# Changing a minibinder against a winged helix-turn-helix regulator

The target is a winged helix-turn-helix transcriptional regulator from Streptomycetaceae, or possibly one domain of it.

Target sequence: MPDRIGRWRRRGSDGDQGRQRDGSSEYLQRNPEKFPMADSDRFLQGIHDVRHLISGEWTWDVLVTLHGGPLHYTILLDAIQSKQNGSGWPGKKHNYLRDGTLNRTLRRLEQGDLVKHNRETEFPYRSAYELTPPAKELLTAMVPVVVWAESNADLVEHARQRRRAEKSGGD

Starting binder sequence: NENEEKIARLEFLLSIALDGLASLEERAEEVRRSGDDPEEYERLKEMVEIFKGNVEMIRERLRELRQ

Predicted complex (target, then binder):
Amino acid sequence: MPDRIGRWRRRGSDGDQGRQRDGSSEYLQRNPEKFPMADSDRFLQGIHDVRHLISGEWTWDVLVTLHGGPLHYTILLDAIQSKQNGSGWPGKKHNYLRDGTLNRTLRRLEQGDLVKHNRETEFPYRSAYELTPPAKELLTAMVPVVVWAESNADLVEHARQRRRAEKSGGD
Amino acid sequence: NENEEKIARLEFLLSIALDGLASLEERAEEVRRSGDDPEEYERLKEMVEIFKGNVEMIRERLRELRQ
Repeated sequence: MPDRIGRWRRRGSDGDQGRQRDGSSEYLQRNPEKFPMADSDRFLQGIHDVRHLISGEWTWDVLVTLHGGPLHYTILLDAIQSKQNGSGWPGKKHNYLRDGTLNRTLRRLEQGDLVKHNRETEFPYRSAYELTPPAKELLTAMVPVVVWAESNADLVEHARQRRRAEKSGGD
Repeated sequence: NENEEKIARLEFLLSIALDGLASLEERAEEVRRSGDDPEEYERLKEMVEIFKGNVEMIRERLRELRQ
């Protein structure tokens, strides 16, 4: 019966209903079928897997830039470097992508099968990076998350500004 | 102007959504043709419907801005 994934979530904003340690709220008709622990664990595992798969400050910049099709390394580097810097969030590396960082990012993405590096063995020895089908699907899977962020722009901007204030000593 | 900028961003988002939907549809068709894994085919069909929903959401927002 319990209907509560949506309802339970919305109550999480009212201070602290979470004095309990169980993984789910009223959904807990003492009926684990509505929120079995295995389903919650699988959801959390999926979140962890994606977080690790796309780790790295420049991962999304690479994936989004390659959306338009295969690019040679220098064109990819130039395209990312020519944009407004970073994500707008405070950090030590946000403003400029260096060669070594792009190379490491591409190797991680290649190892995770999100980017393919096509190396020709014959002259003119062309070399290009492109998205794999799973990476295209991952970008598509992120669409509703991006829409959510745009729909919550005030929340996001406020969070960015508070992070900046914390890093600069509260000014 | 602001609506033109919003439209351009949504059109880019639509291009991402359509590209991934096409890739998923091709993968689902390959799995269907092989016949080797019907459970995977059913999972892929569910994902296709979800991705179609993403496309329709973006198209609806574009219609609102253009009207």

Every structure and outcome here comes from computational prediction, and none has been measured.

## 1. R9Y

Against the target, R9Y makes for a better predicted binder than the starting design. R9, in the binder's first helix, has no lasting contact with the target. Y9 lies against the target's E150 and hydrogen bonds to it, although binder F12 loses touch with target V64. Tyrosine probably suits this spot because it offers both a broad ring and a hydroxyl that can pair with a carboxylate. The change is carried forward.

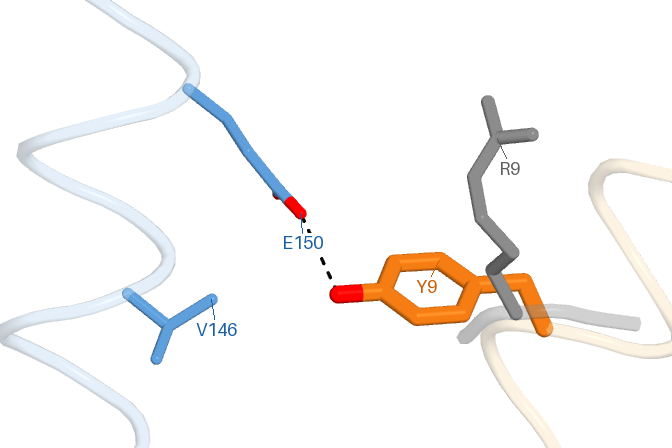
R9Y near target V146 and E150, with the old side chain in gray, the new one in orange and the target's residues in blue. Here and below, any dashes link polar atoms that lie close in one sampled model; a bond that most other predictions lack is treated as absent in the text.

## 2. L24N + F51Y

In simulations of the complex, the L24N + F51Y variant is predicted to bind far less favorably than the best design so far. Before the changes, binder L24 in the first helix and F51 in the second both rest against target E137, with F51 also covering T140 and A141. Afterward, the model cannot place the binder reliably. Adding polar groups to this close-fitting patch may be costly, but neither change can be singled out, and both are dropped.

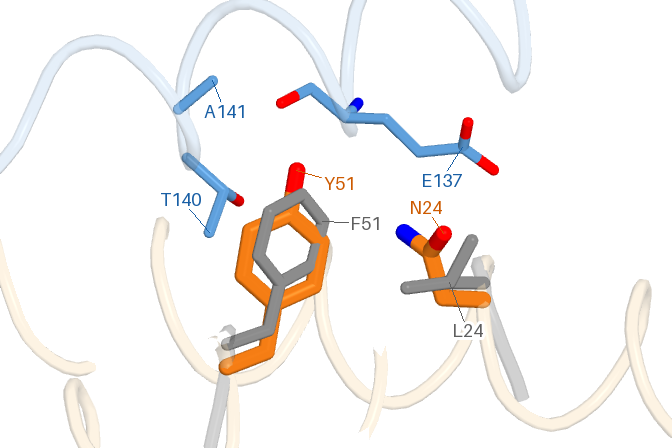
L24N + F51Y overlaid on the earlier design's pose, with target E137, T140 and A141.

## 3. D19S + D36N

With D19S + D36N, the binder's predicted affinity stays about where it was. D19, in the first helix, forms a salt bridge with target K136, whereas S19 only grazes K136 and H67. Binder position 36 sits in a loop and stays clear of the target either way. The salt bridge seems to contribute little, as is common when charges can be satisfied by water instead. Neither change is kept.

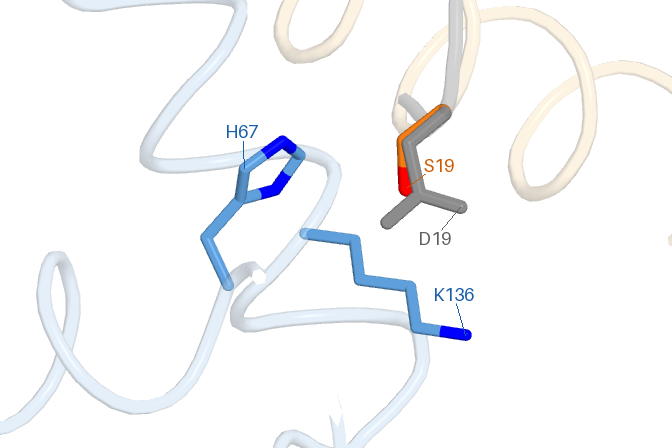
D19S beside target H67 and K136.

## 4. L24A + K45E

If L24A + K45E goes ahead, the best design so far is predicted to be outperformed by a wide margin. Like the leucine it replaces, binder A24 sits against target E137, but it adds a hydrogen bond involving the backbone. Position 45, in the binder's second helix, has no regular target contact before or after. A smaller side chain at 24 plausibly lets the helix settle closer, though an effect of the charge reversal at 45 cannot be excluded. Both changes are carried forward.

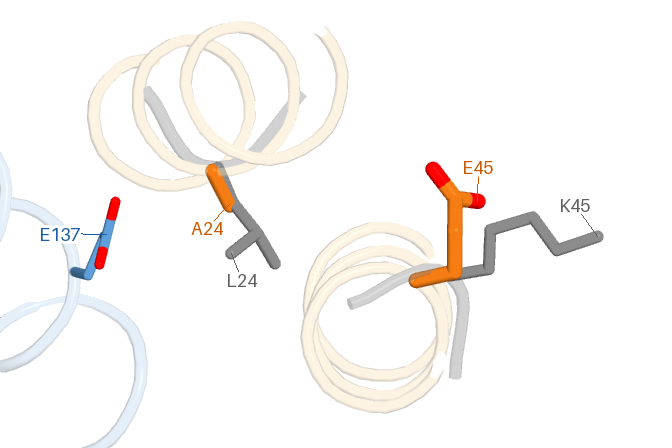
L24A + K45E, shown with target E137.

## 5. F12Y + F51D

Against the target, F12Y + F51D makes for a much worse predicted binder. F12, in the first helix, leans on target H67, while Y12 merely brushes V64. Binder D51 keeps only a faint contact with target T140, where phenylalanine spans E137, T140 and A141. Replacing a large nonpolar ring with a short acid near E137 is a likely source of harm, but contacts thin out at both positions. The pair is discarded.

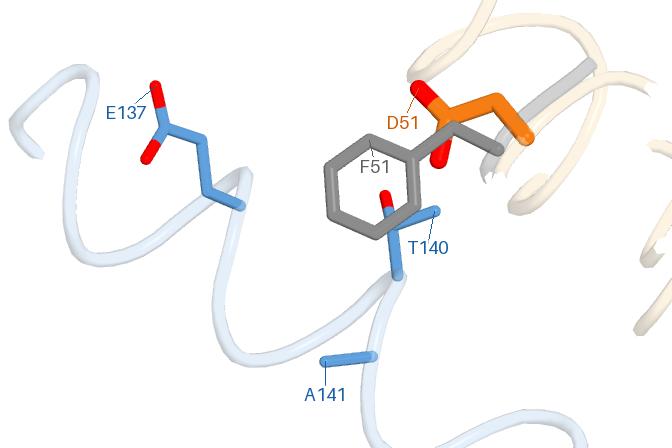
F51D with target E137, T140 and A141.

## 6. D19S + N54T

In simulations, the D19S + N54T variant is predicted to bind more favorably than the best design so far. Binder S19 again gives up the salt bridge to target K136 and makes only glancing contacts. In the second helix, N54 hydrogen bonds to the backbone of target T140, whereas T54 nestles against V143. Binder M47 also comes to rest on target E137.

Threonine's methyl group is a natural partner for valine. Since D19S is part of a neutral pair in design 3, N54T is the likelier contributor, although it is not tested alone. Both changes are kept.

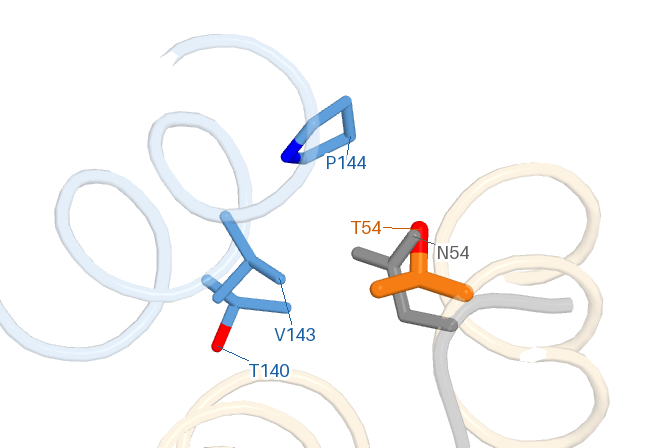
N54T with target T140, V143 and P144.

## 7. F51Y + T54L

With F51Y + T54L, predicted affinity is essentially unchanged. Binder Y51 preserves phenylalanine's contacts with target E137, T140 and A141 and adds a hydrogen bond to the E137 backbone. L54 touches target V143 as threonine does, and binder L13 joins it there. The extra contacts bring no net gain, so neither change is adopted. Still, tyrosine appears tolerable at 51, which casts suspicion on L24N in design 2.

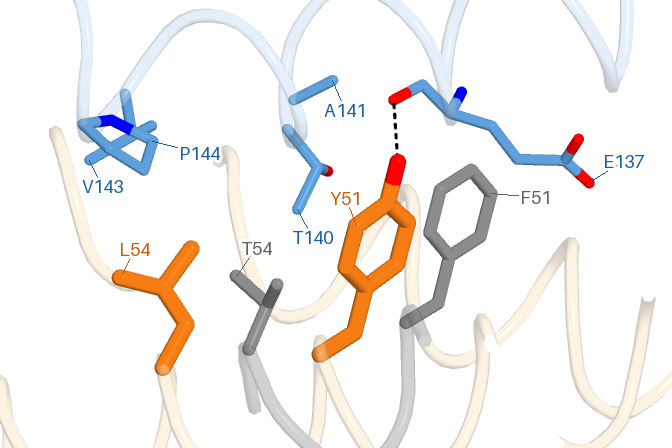
F51Y + T54L with target E137, T140, A141, V143 and P144.

## 8. R27D + F51M

If R27D + F51M goes ahead, the best design so far is expected to remain much the better binder. R27, in the first helix, forms a salt bridge with target E137, and D27 instead puts a negative charge beside that glutamate. Binder M51 still reaches target E137 and T140 but misses A141. Binder S23 also loses its hydrogen bond to the backbone of target P133, and M47 leaves E137. Charge repulsion and the loss of the flat ring could both contribute, and both changes are set aside.

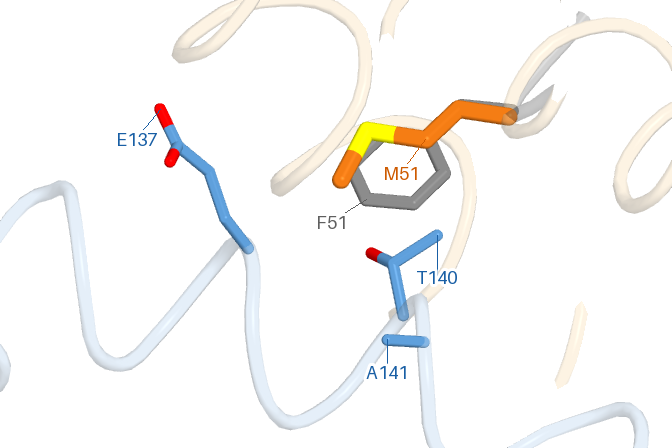
F51M with target E137, T140 and A141.

## 9. G20S + R61M

Against the target, G20S + R61M makes for a far poorer predicted binder, and the model finds no dependable arrangement for the complex. G20, in the first helix, comes close enough to target T140 for a backbone hydrogen bond, while R61, in the second, has no persistent target contact. Glycine lacks a side chain, so even serine may be too large for this tight approach. That makes G20S the likelier cause, and neither change is retained.

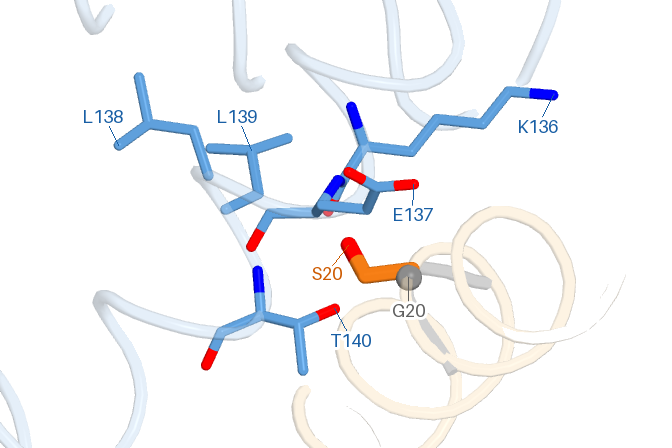
G20S overlaid on the earlier design's pose, with target K136, E137, L138, L139 and T140.

## 10. F12L + A24L

In simulations, the F12L + A24L variant is predicted to bind less favorably than the best design so far. Binder L12 hardly reaches target H67, against which the phenylalanine ring rests. L24 keeps alanine's contacts with target E137, including the backbone hydrogen bond, but binder M47 loses its contact there. Weaker ring contact at 12 or crowding at 24 could explain the decline. Because leucine keeps the hydrogen bond here, that bond alone is unlikely to define a good residue at 24. Both changes are dropped.

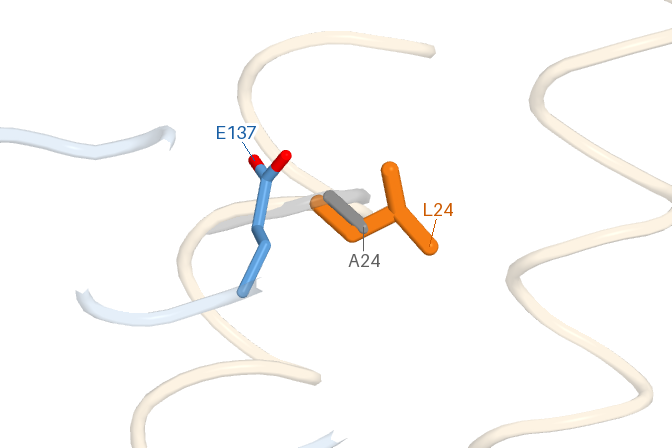
A24L beside target E137.

## 11. S15Y + A24H

With S15Y + A24H, predicted affinity falls sharply. In the best design so far, binder S15 hydrogen bonds to target H67, and A24 fits against E137. The variant has no trustworthy placement, so its contacts cannot be read. Each change puts a ring where a small residue faces the target from the first helix, and either might obstruct docking. Neither is kept.

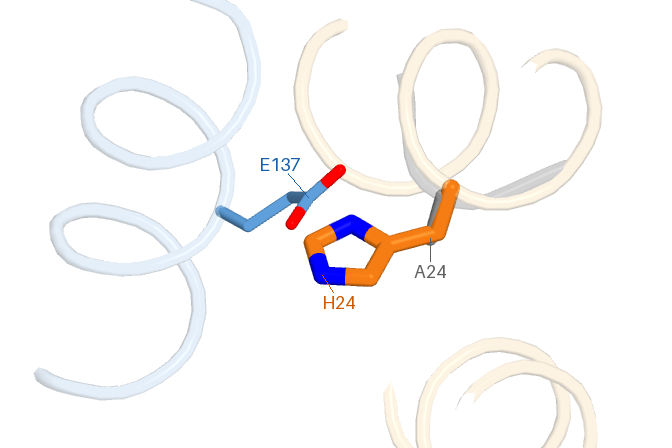
A24H overlaid on the earlier design's pose, with target E137.

## 12. R27S + F51N

If R27S + F51N goes ahead, the best design so far is predicted to stay well ahead. Binder S27 scarcely meets target E137, so the salt bridge disappears, and N51 has only a marginal contact with T140. Binder G20 loses its backbone hydrogen bond to T140 as well. Both replacements seem too short to do their predecessors' jobs, and new contacts from binder T54 to target T140 and P144 do not compensate. The pair is discarded.

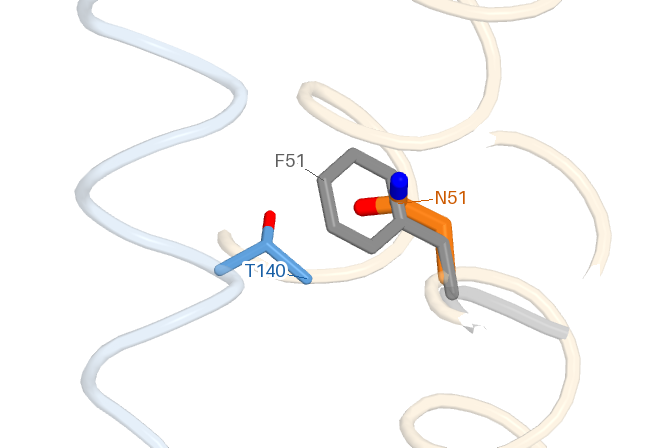
F51N near target T140, with the old binder laid onto the new pose.

## 13. Y9M + R27Y

Against the target, Y9M + R27Y makes for a much weaker predicted binder. M9 still lies against target E150 but cannot supply tyrosine's hydrogen bond. Binder Y27 gives up the salt bridge to E137 and finds no lasting replacement. The binder shifts, picking up contacts with target V64, V143 and P144. These nonpolar additions apparently cannot make up for losing polar anchors at both ends of the first helix, and neither change is kept.

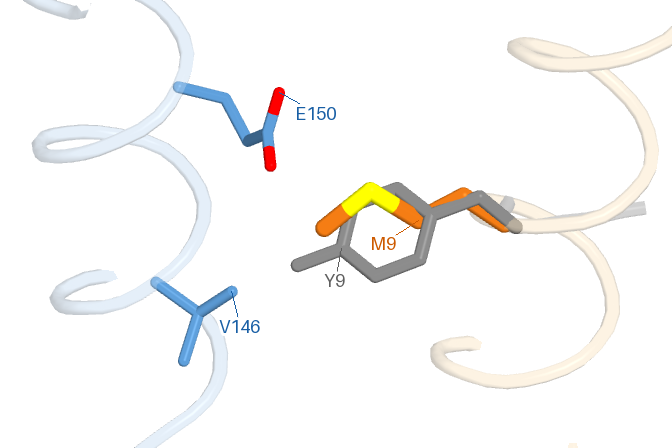
Y9M near target V146 and E150, with the old binder laid onto the new pose.

## 14. S23N

In simulations, the S23N variant is expected to bind less favorably than the best design so far. S23, in the binder's first helix, fits against target P133 and E137, hydrogen bonding to E137 and to the backbone of P133. N23 preserves both bonds and the P133 contact but loses the snug fit with E137. This single change suggests that serine's compact shape matters along with its ability to hydrogen bond. Serine stays.

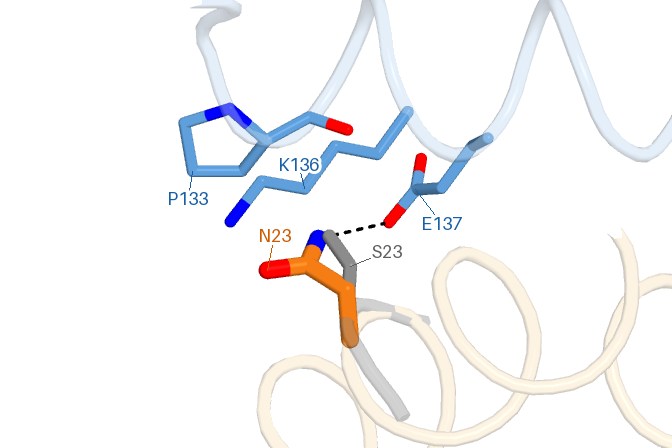
S23N with target P133, K136 and E137.

## 15. F51Q + R61L

With F51Q + R61L, the binder's modelled affinity drops steeply. Binder Q51 touches target E137 and T140 and hydrogen bonds to both, but loses A141, while binder M47 parts from E137. Position 61 remains out of contact with the target. The likely lesson is that new hydrogen bonds do not replace the nonpolar cover of an aromatic ring at 51, although R61L could act indirectly. Both changes are set aside.

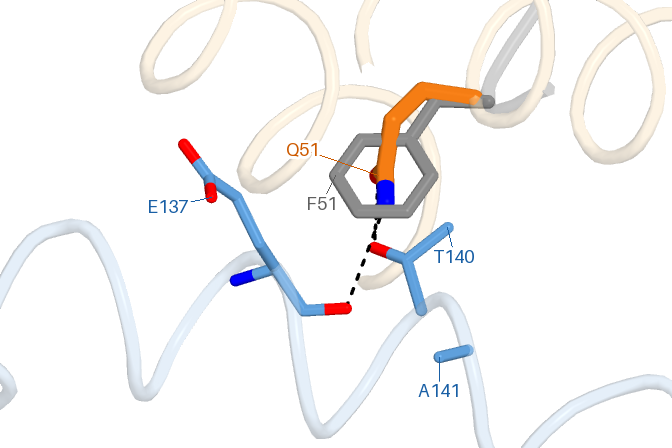
F51Q with target E137, T140 and A141, with the old binder laid onto the new pose.

## 16. A24H + F51Y

If A24H + F51Y goes ahead, the best design so far is expected to remain by far the stronger binder. Binder A24 and F51 both meet target E137, and with the two replaced, the model cannot settle on a binding position. F51Y is accommodated in design 7, whereas A24H also accompanies a large loss in design 11. Histidine at 24 is therefore the main suspect, perhaps because a bulky polar ring fits poorly there. Neither change is adopted.

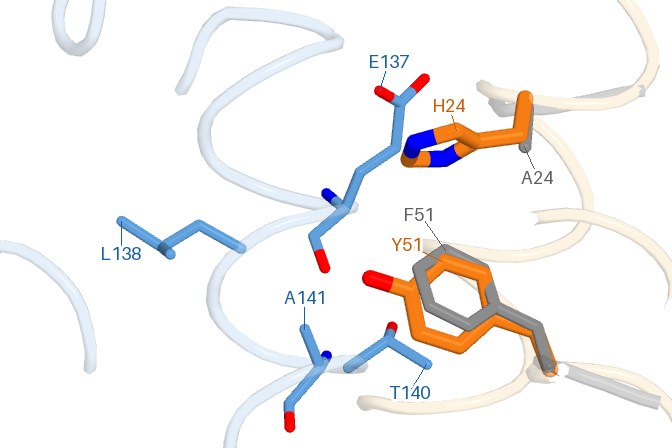
A24H + F51Y overlaid on the earlier design's pose, with target E137, L138, T140 and A141.

## 17. A24R + F51I

Against the target, A24R + F51I makes for a far worse predicted binder. The complex is too uncertain to show what replaces the contacts of binder A24 and F51 around target E137. Arginine might seem a good partner for that glutamate, but it probably lacks room at 24, and branched isoleucine cannot reproduce a flat ring at 51. Their effects cannot be separated, and both are dropped.

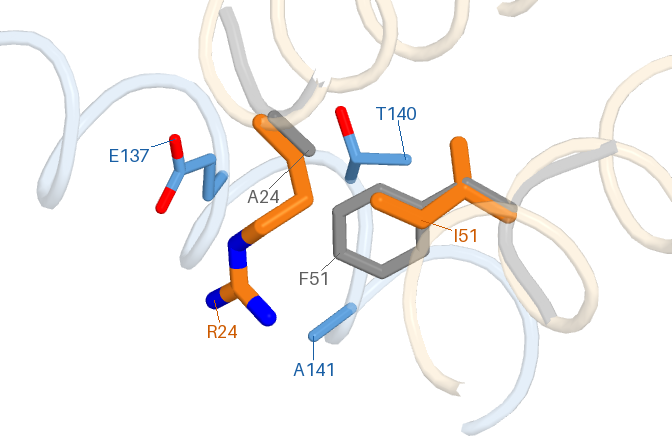
A24R + F51I overlaid on the earlier design's pose, with target E137, T140 and A141.

## The resulting binder

Design 6 is the best overall, carrying R9Y + D19S + L24A + K45E + N54T. Its interface is modelled with confidence, and it is predicted to bind far better than the starting design.

Final binder sequence: NENEEKIAYLEFLLSIALSGLASAEERAEEVRRSGDDPEEYERLEEMVEIFKGTVEMIRERLRELRQ

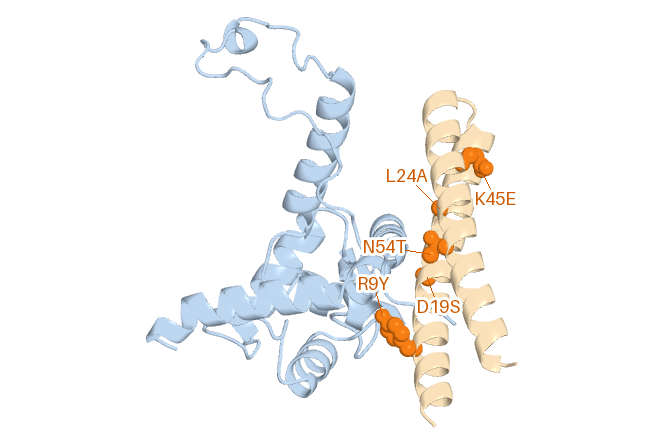
The final complex, with the target in pale blue, the binder in pale orange and side chains that differ from the start as orange spheres.

## What this target wants from a binder

The predictions favor a close fit around target E137 and T140, using small residues on the binder's first helix: glycine at 20, serine at 23 and alanine at 24. Around them, they favor arginine at 27 to pair with E137 and an aromatic ring at 51 to cover E137, T140 and A141. Phenylalanine serves there, and tyrosine appears tolerated.

Further along the site, the preferred design uses tyrosine at 9 to hydrogen bond with target E150. Binder F12 and S15 engage target H67, and I16, never varied, contacts H67, L139, T140 and V143. Position 54 seems to suit a side chain with nonpolar surface facing V143, while the salt bridge from binder 19 to target K136 appears dispensable.

The predictions argue against polar or bulky residues at 24, enlarging 20 or 23, removing the positive charge at 27, and giving up the rings at 12 and 51. Most of these preferences are inferred from paired changes, with only R9Y and S23N tested alone. Throughout, preserving the close fit appears to matter more than adding hydrogen bonds.